The target is a DUF1801 domain-containing protein from Ruoffia, possibly a single domain of it.

Target sequence: MATVKTDTTFEVYLNELDEKDQDTIIRLDQMLTKQFGRDNRNIWEGKFWGGSQQQIIGYGEIPIKGKTDETWFMVGLARQKAYFSLYVNAVEDKAYLAKKYQDQLGKVKVDSSSISFKQFDDIDLPTLEKVFNIAYRQWLKIKQ

Starting minibinder sequence: NIILATYIFMTNDIVWMVIVEKEGDGISVHFVPLGDAEVTEEDKEDVKEEFKKFLDEFVKEFKDEKVSKNFKLKFQ

Predicted complex (target, then binder):
């Protein structure tokens, strides 16, 4: 089953979370919307990468080549069962951007394009802001 | 190397960033899987096939035989 952009709103996504998790998502969303803009935030739903059903907040919409009306995101943000995930789809010099910055991102686990962490205070915010800015600039080139 | 284009492809629930670069007098294409997917050799063959379908359409439009003969496909 394909993953698809939906009409689910950010507020609906938040209302499914505990108060502490809401705070973390809001803070990360503020950083992401500062770069991408609220008009470039949408929610994708489905079985991502053959895994279980979930929702991912996506920033920076990109057409999927060869697919009519199907799109992906440059940066994704999700609450998993026991942690948070950021999916940074930017690539620099054929290397995952998240990997290039993994030693500077704080108390995180980086696996290919994904950054996993348990709480907001685990993250080095200046580095994350730099990563989001680079991803945004790549999105501007790719979306055109 | 000069990046000519970057695309997002999806096959078998694998999302790929596909980066097309000019390399010398030829073209290098890099396939970079995104997300948490486990990538198999079959997945790699499937995305290559999907890219080749796109390439055939692209080459027809520009009528450049040299471009169609000098592709190097590379995987992350």
């Amino acid at each position: 089953m394909a993953t698809v952009k939906t009409d689910t709103t950010f507020e609906v996504y938040l209302n499914e979370l505990d108060e502490k998790d809401q705070d973390t998502i809001i803070r990360l969303d503020q950083m992401l919307t500062k770069q991408f803009g609220r008009d470039n935030r949408n929610i994708w739903e489905g079985k991502f990468w053959g895994g279980s059903q979930q929702q991912i907040i996506g920033y920076g919409e990109i057409p999927i080549k060869g697919k009519t009306d199907e799109t992906w995101f440059m940066v994704g943000l999700a609450r998993q069962k026991a942690y948070f995930s950021l999916y940074v789809n930017a690539v620099e010099d054929k290397a995952y951007l998240a990997k290039k910055y993994q030693d500077q991102l704080g108390k995180v686990k980086v696996d290919s394009s994904s950054i996993s962490f348990k709480q907001f205070d685990d993250i080095d915010l200046p580095t994350l802001e730099k990563v989001f800015n680079i991803a945004y600039r790549q999105w501007l080139k790719i979306k055109q | 190397n000069i990046i000519l284009a970057t695309y997002i492809f999806m096959t078998n629930d694998i999302v790929w960033m596909v980066i097309v670069e000019k390399e010398g007098d030829g073209i290098s294409v890099h396939f970079v899987p995104l997300g948490d997917a486990e990538v198999t050799e079959e997945d790699k063959e499937d995305v290559k096939e999907e890219f080749k379908k796109f390439l055939d359409e692209f080459v027809k439009e520009f009528k450049d035989e040299k471009v169609s003969k000098n592709f190097k496909l590379k995987f992350q």

All structures and outcomes here are computed predictions of the binding interface, not measurements.

The first change is Ile8→Val, in the binder's first strand. Ile8 rests against target Ile62 and shares a backbone hydrogen bond with target Lys65. In this variant, predicted binding is stronger than in the starting design. Val8 keeps both contacts and adds target Ile142. Binder Thr6 leaves Ile142 to pair backbones with target Lys143, which binder Ala5 and Tyr7 now also touch. A side chain one carbon smaller probably lets the strand sit closer. This variant becomes the template, the best design so far, on which further changes are made.

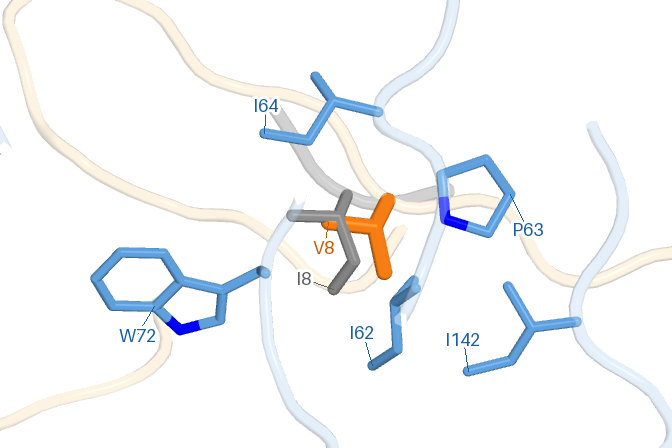
Ile8→Val with target Ile62, Ile64, Trp72 and Ile142; the old side chain is gray, the new one orange and target residues blue. Throughout, dashed lines are the polar contacts of just the one model drawn; the text goes by what most predictions agree on, which may be fewer bonds.

Phe58→Val replaces a ring in the binder's helix that lies against target Lys65. For modelled binding, the change is very harmful. Val58 has no lasting target contact, and binder residues 5 to 7 lose their hold on target Lys143. Valine is probably too short to cover the lysine's hydrocarbon stem.

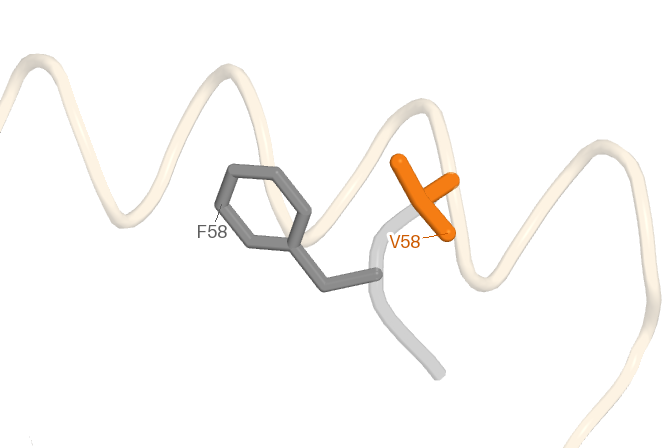
Phe58→Val, with the old binder laid onto the new pose and no target residue near enough to draw.

The next variant combines Met10→Phe, Glu21→Asp, Leu34→Phe and Glu57→Ile. In the template, Met10 touches target Ile64 and Trp72, Leu34 touches Asn89, and Glu21 and Glu57 form salt bridges with Lys94 and Lys65, respectively. If these changes are introduced, binding is expected to weaken sharply. Phe10 trades target Trp72 for Met1, and Phe34 adds Ile62 and Trp72, but both salt bridges vanish. Their loss may outweigh the new packing, although no single change can be blamed.

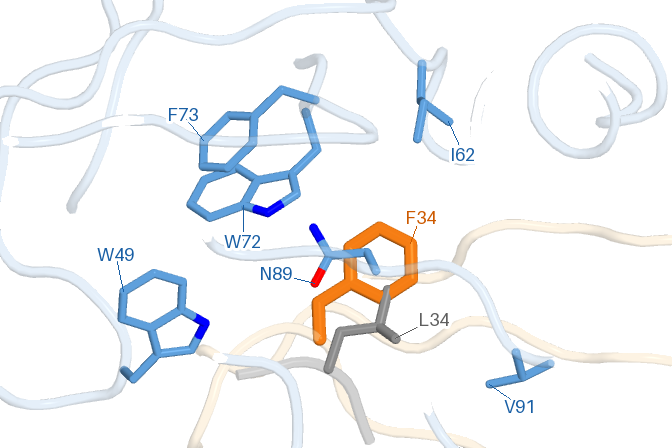
Leu34→Phe with target Trp49, Ile62, Trp72 and Asn89.

Asp36→Lys reverses a charge in a binder loop. Asp36 hydrogen-bonds to target Ser114 but lies close to the equally negative Asp111. Compared with the template, the change is predicted to enhance affinity. Lys36 lies against target Trp49 and Tyr87, while binder Ala37 releases Trp49. Relief of charge repulsion and a long side chain against aromatic rings could both contribute. Lys36 joins the template.

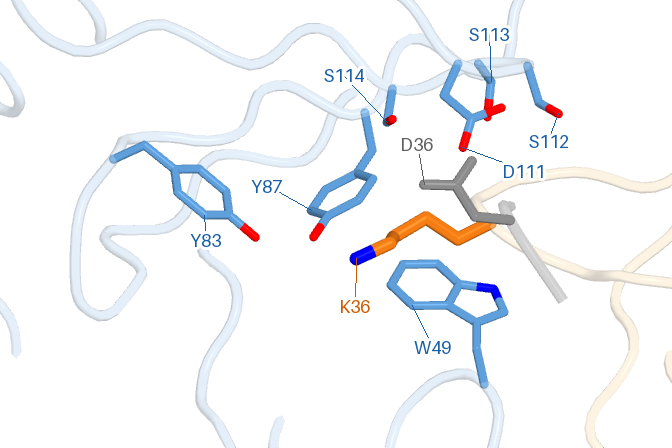
Asp36→Lys with target Trp49, Tyr87, Asp111 and Ser114.

Phe9→Ile alters a first-strand residue that presses on target Lys65. The calculations indicate that it disfavors complex formation. Ile9 only grazes target Ile64 and Lys65. Binder Phe58 also loses Lys65, and Val8 loses Ile142. A flat ring seems to support the packing around this lysine better than a branched side chain does.

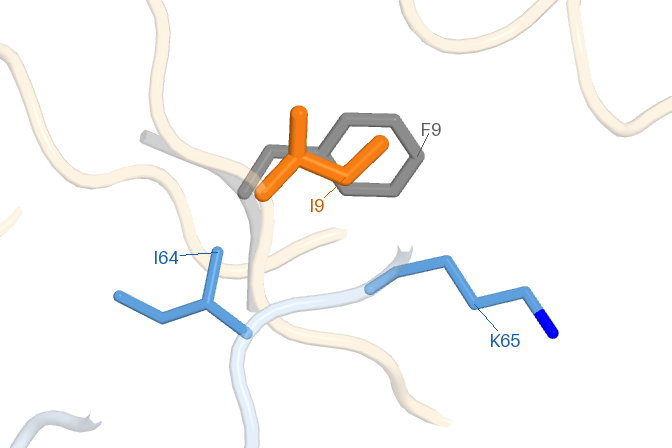
Phe9→Ile with target Ile64 and Lys65.

Ala5→Val, Tyr7→Pro, Glu21→Phe and Lys36→Glu come together. Ala5 touches target Lys143; Tyr7 touches Lys65, Lys143 and Gln144; Glu21 pairs with Lys94; and Lys36 meets Trp49 and Tyr87. In this variant, predicted binding is much weaker than in the template. The binder cannot be placed reliably, so its contacts are unknown. Proline could disrupt the strand, phenylalanine cannot form a salt bridge, and glutamate restores a negative charge to the loop, but these effects cannot be separated.

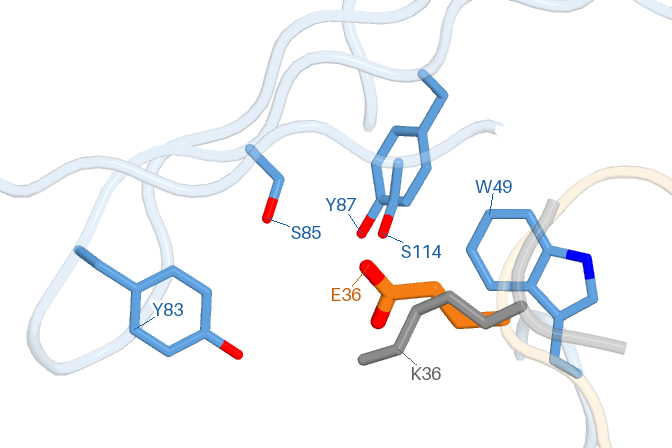
Lys36→Glu, laid onto the earlier design's pose, with target Trp49, Tyr87 and Ser114.

Another variant carries Thr6→Trp, Met10→His, His30→Tyr and Leu34→His. Thr6 pairs backbones with target Lys143, Met10 touches Ile64 and Trp72, His30 touches Lys94, and Leu34 touches Asn89. For computed binding, the set is very harmful. The binder shifts on the target. Trp6 meets target Gln138 and Ile142, His10 hydrogen-bonds to Glu70, Tyr30 stays on Lys94, and His34 settles among Trp49, Tyr87, Tyr96 and the serines at 112 to 114. These contacts apparently fail to compensate for the shift, in which the first strand loses target Lys143.

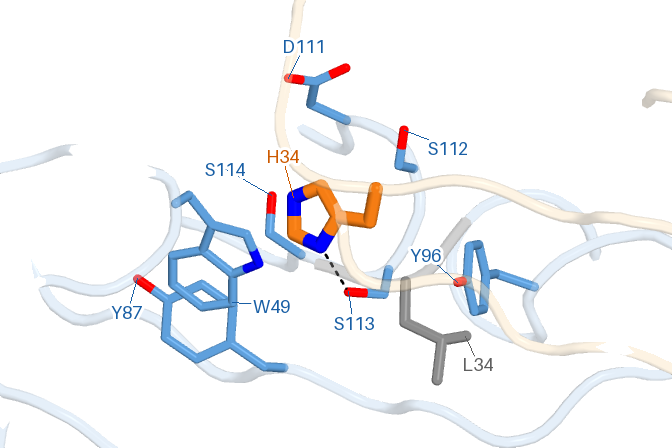
Leu34→His with target Trp49, Tyr87, Tyr96 and Ser113.

His30→Glu changes a residue of the binder's third strand that lies against target Lys94. With this change, binding is expected to weaken. Glu30 still touches the lysine but forms no salt bridge, so the opposite charge brings no evident benefit. Binder Lys74 also comes close to Lys94, which may be repulsive, and binder Lys36 loses target Tyr87.

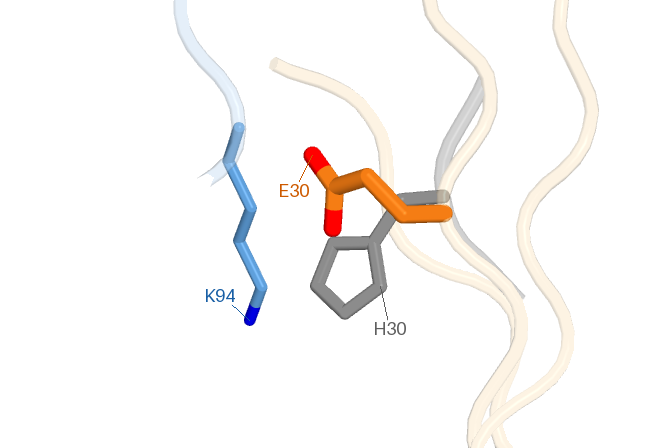
His30→Glu with target Lys94.

Glu50→Ile affects a helix position with no persistent target contact. Relative to the template, it is predicted to reduce affinity. Ile50 makes no such contact either, while binder Val8 loses target Ile142 and Lys36 loses Tyr87. The effect looks indirect, and the contacts do not reveal its cause.

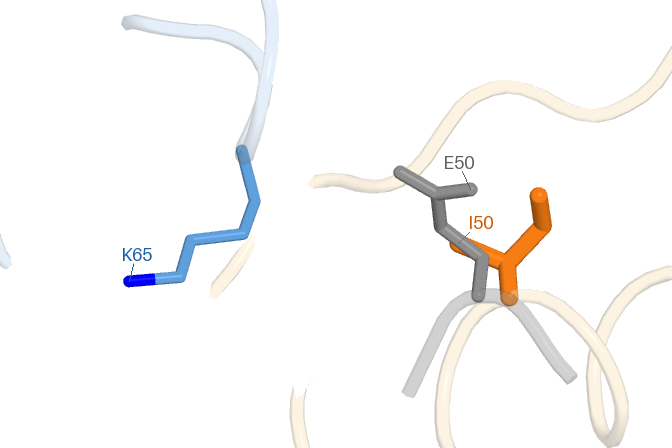
Glu50→Ile with target Lys65.

Glu21→Asn alters the second-strand residue that lies along target Lys94 and forms a salt bridge with it. The calculations indicate that this strongly disfavors complex formation. Asn21, shorter and neutral, no longer holds the lysine, and binder residues 5 to 7 release target Lys143. Aspartate also missed Lys94 earlier, which suggests that reach matters here as well as charge.

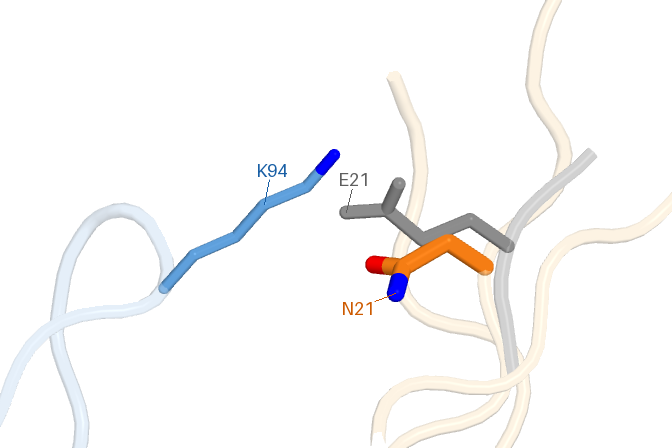
Glu21→Asn with target Lys94.

Asp13→Tyr changes a binder loop residue that touches target Met1 and hydrogen-bonds to its backbone. In this variant, modelled binding is far weaker than in the template. Tyr13 merely brushes target Met1 and Trp49, and the first strand again loses Lys143. A compact carboxylate probably suits the start of the target chain better than a bulky ring.

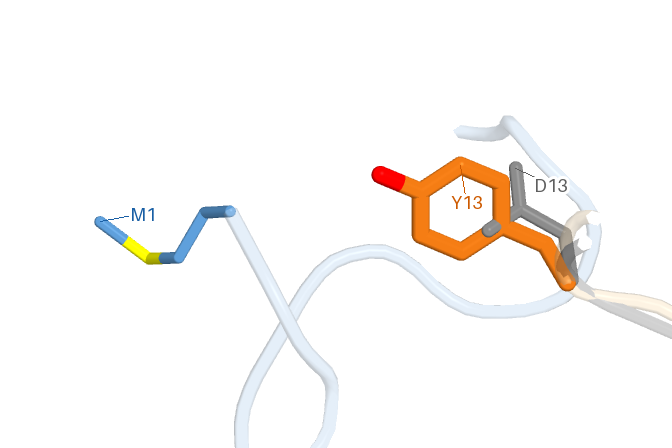
Asp13→Tyr with target Met1.

Tyr7→Arg replaces the first-strand ring that touches target Lys65, Lys143 and Gln144. For predicted binding, the change is harmful. Arg7 gives up that packing and brings a positive charge near Lys65. Binder Ala5 and Thr6 lose target Lys143, and Val8 loses Ile142. Both the missing ring and charge repulsion are plausible causes.

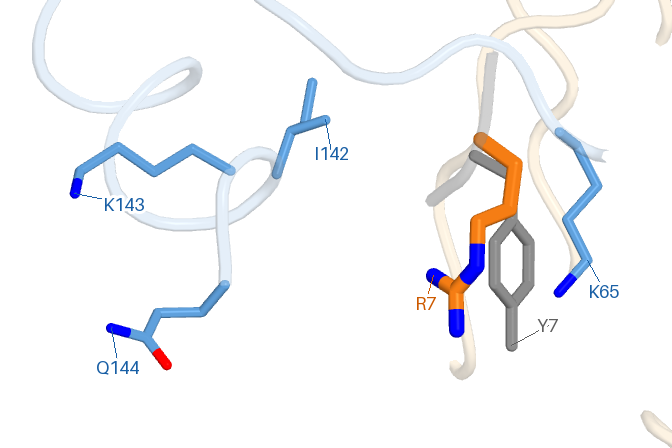
Tyr7→Arg with target Lys65, Lys143 and Gln144.

Tyr7→Gly removes that same side chain from between target Lys65 and Lys143. If it is introduced, binding is expected to weaken greatly. Gly7 has no stable target contact, and its neighbors suffer the same losses as with arginine. Since glycine is uncharged, repulsion cannot be the whole explanation at this position. The ring itself seems to matter, and glycine's flexibility may further loosen the strand.

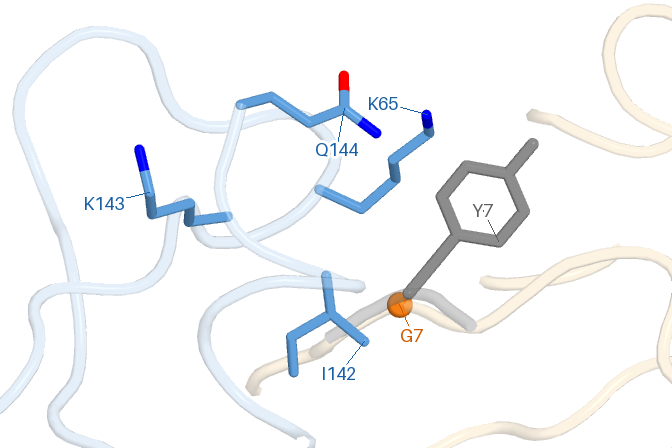
Tyr7→Gly with target Lys65, Lys143 and Gln144.

Val8→Phe enlarges the residue that touches target Ile62 and Ile142 and pairs backbones with Lys65. Compared with the template, it is predicted to reduce affinity substantially. Phe8 keeps these contacts and adds target Trp72 and Asn89, yet binder residues 5 to 7 lose Lys143. Valine outperforms both isoleucine and phenylalanine, which suggests that extra bulk here pushes the neighboring stretch of strand away.

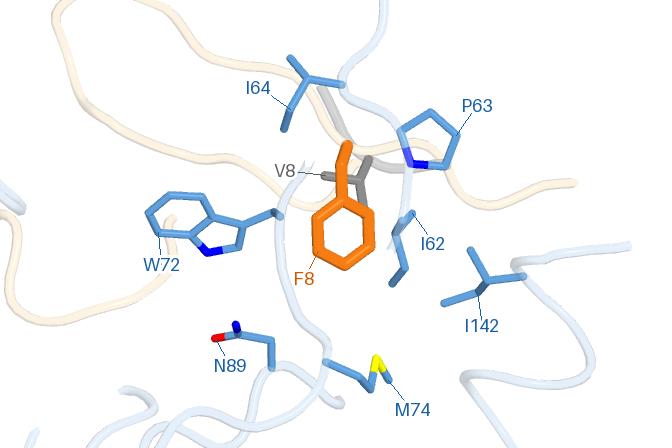
Val8→Phe with target Ile62, Trp72, Asn89 and Ile142.

Thr6→Glu, Met10→Glu, Val32→Ile and Leu55→Tyr are made together. Thr6 pairs backbones with target Lys143, Met10 touches Ile64 and Trp72, Val32 touches Val91 and Tyr96, and Leu55 has no regular target contact. The calculations indicate that the set favors complex formation.

Glu6 keeps the backbone bond and adds a hydrogen bond to target Gln138. Glu10 touches target Met1 and Ile64 and forms a salt bridge and a backbone hydrogen bond with Lys67, though it sits near the negative Glu70. Ile32 keeps valine's partners, and Tyr55 stays out of the interface. Binder Asp13 gains target Ala2, while Lys36 loses Trp49. The new polar bonds are a plausible source of the gain, but no change is tested alone. All four enter the template.

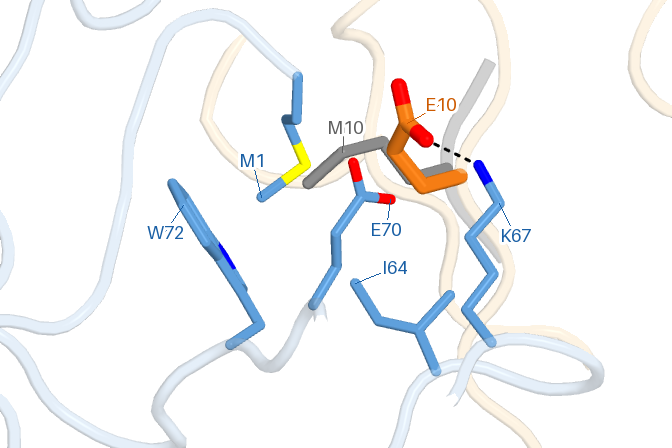
Met10→Glu with target Met1, Ile64, Lys67 and Glu70.

Tyr7→Thr, Ile19→Asn, Ala37→His and Glu57→Gln form the next set. Tyr7 touches target Lys65 and Lys143, Ile19 and Ala37 only skim Gln138 and Ser112, respectively, and Glu57 forms a salt bridge with Lys65. In this variant, computed binding is much weaker than in the template. No trustworthy pose emerges. Removing both a ring and a negative charge beside target Lys65 could be responsible, but this remains a guess.

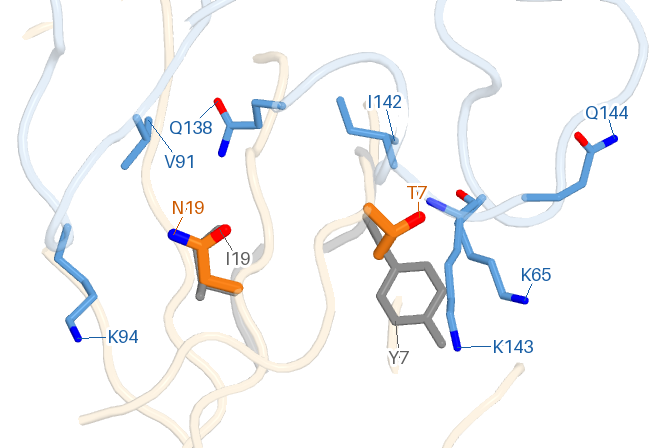
Tyr7→Thr and Ile19→Asn, laid onto the earlier design's pose, with target Lys65, Val91, Gln138 and Lys143.

The best design overall carries Thr6→Glu, Ile8→Val, Met10→Glu, Val32→Ile, Asp36→Lys and Leu55→Tyr. It is predicted to bind far better than the starting design, and its interface is modelled with confidence.

Final sequence: NIILAEYVFETNDIVWMVIVEKEGDGISVHFIPLGKAEVTEEDKEDVKEEFKKFYDEFVKEFKDEKVSKNFKLKFQ

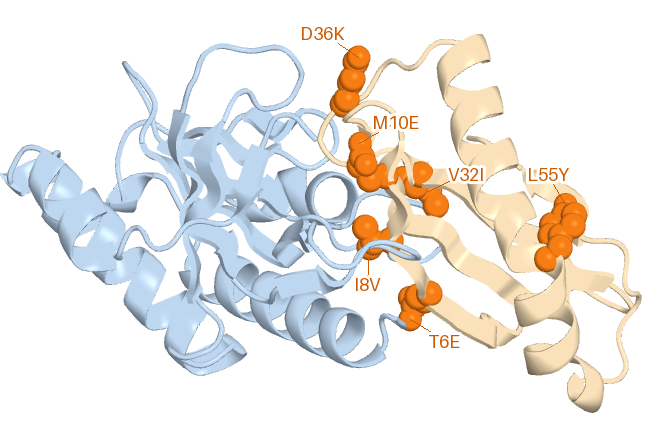
The final complex, with the target pale blue, the binder pale orange and side chains that differ from the start as orange spheres.

Against this target, the predictions favor a first strand that pairs backbones with target Lys65 and Lys143, through binder positions 8 and 6. Position 8 does best with a small hydrophobic valine against target Ile62 and Ile142. Aromatic rings at binder positions 7, 9 and 58 suit the stem of target Lys65.

Acidic side chains meet the target's lysines: binder Glu21 with Lys94, Glu57 with Lys65, Glu61 with Lys143 and Glu10 with Lys67, though only Glu21 is tested alone. The models also prefer to keep binder Asp13 at the start of the target chain and His30 beside Lys94. Hydrophobic binder residues 15, 17 and 32 cover target Trp72, Val91 and Tyr96. Lysine is preferred to aspartate at binder position 36, although its aromatic contacts do not persist in the final design.

The predictions argue against bulk at binder positions 8 and 13, a shorter or neutral residue at 21, isoleucine at 50, and the loss of any of those three rings. Extra local contacts do not pay off in variants where the first strand lets go of target Lys143.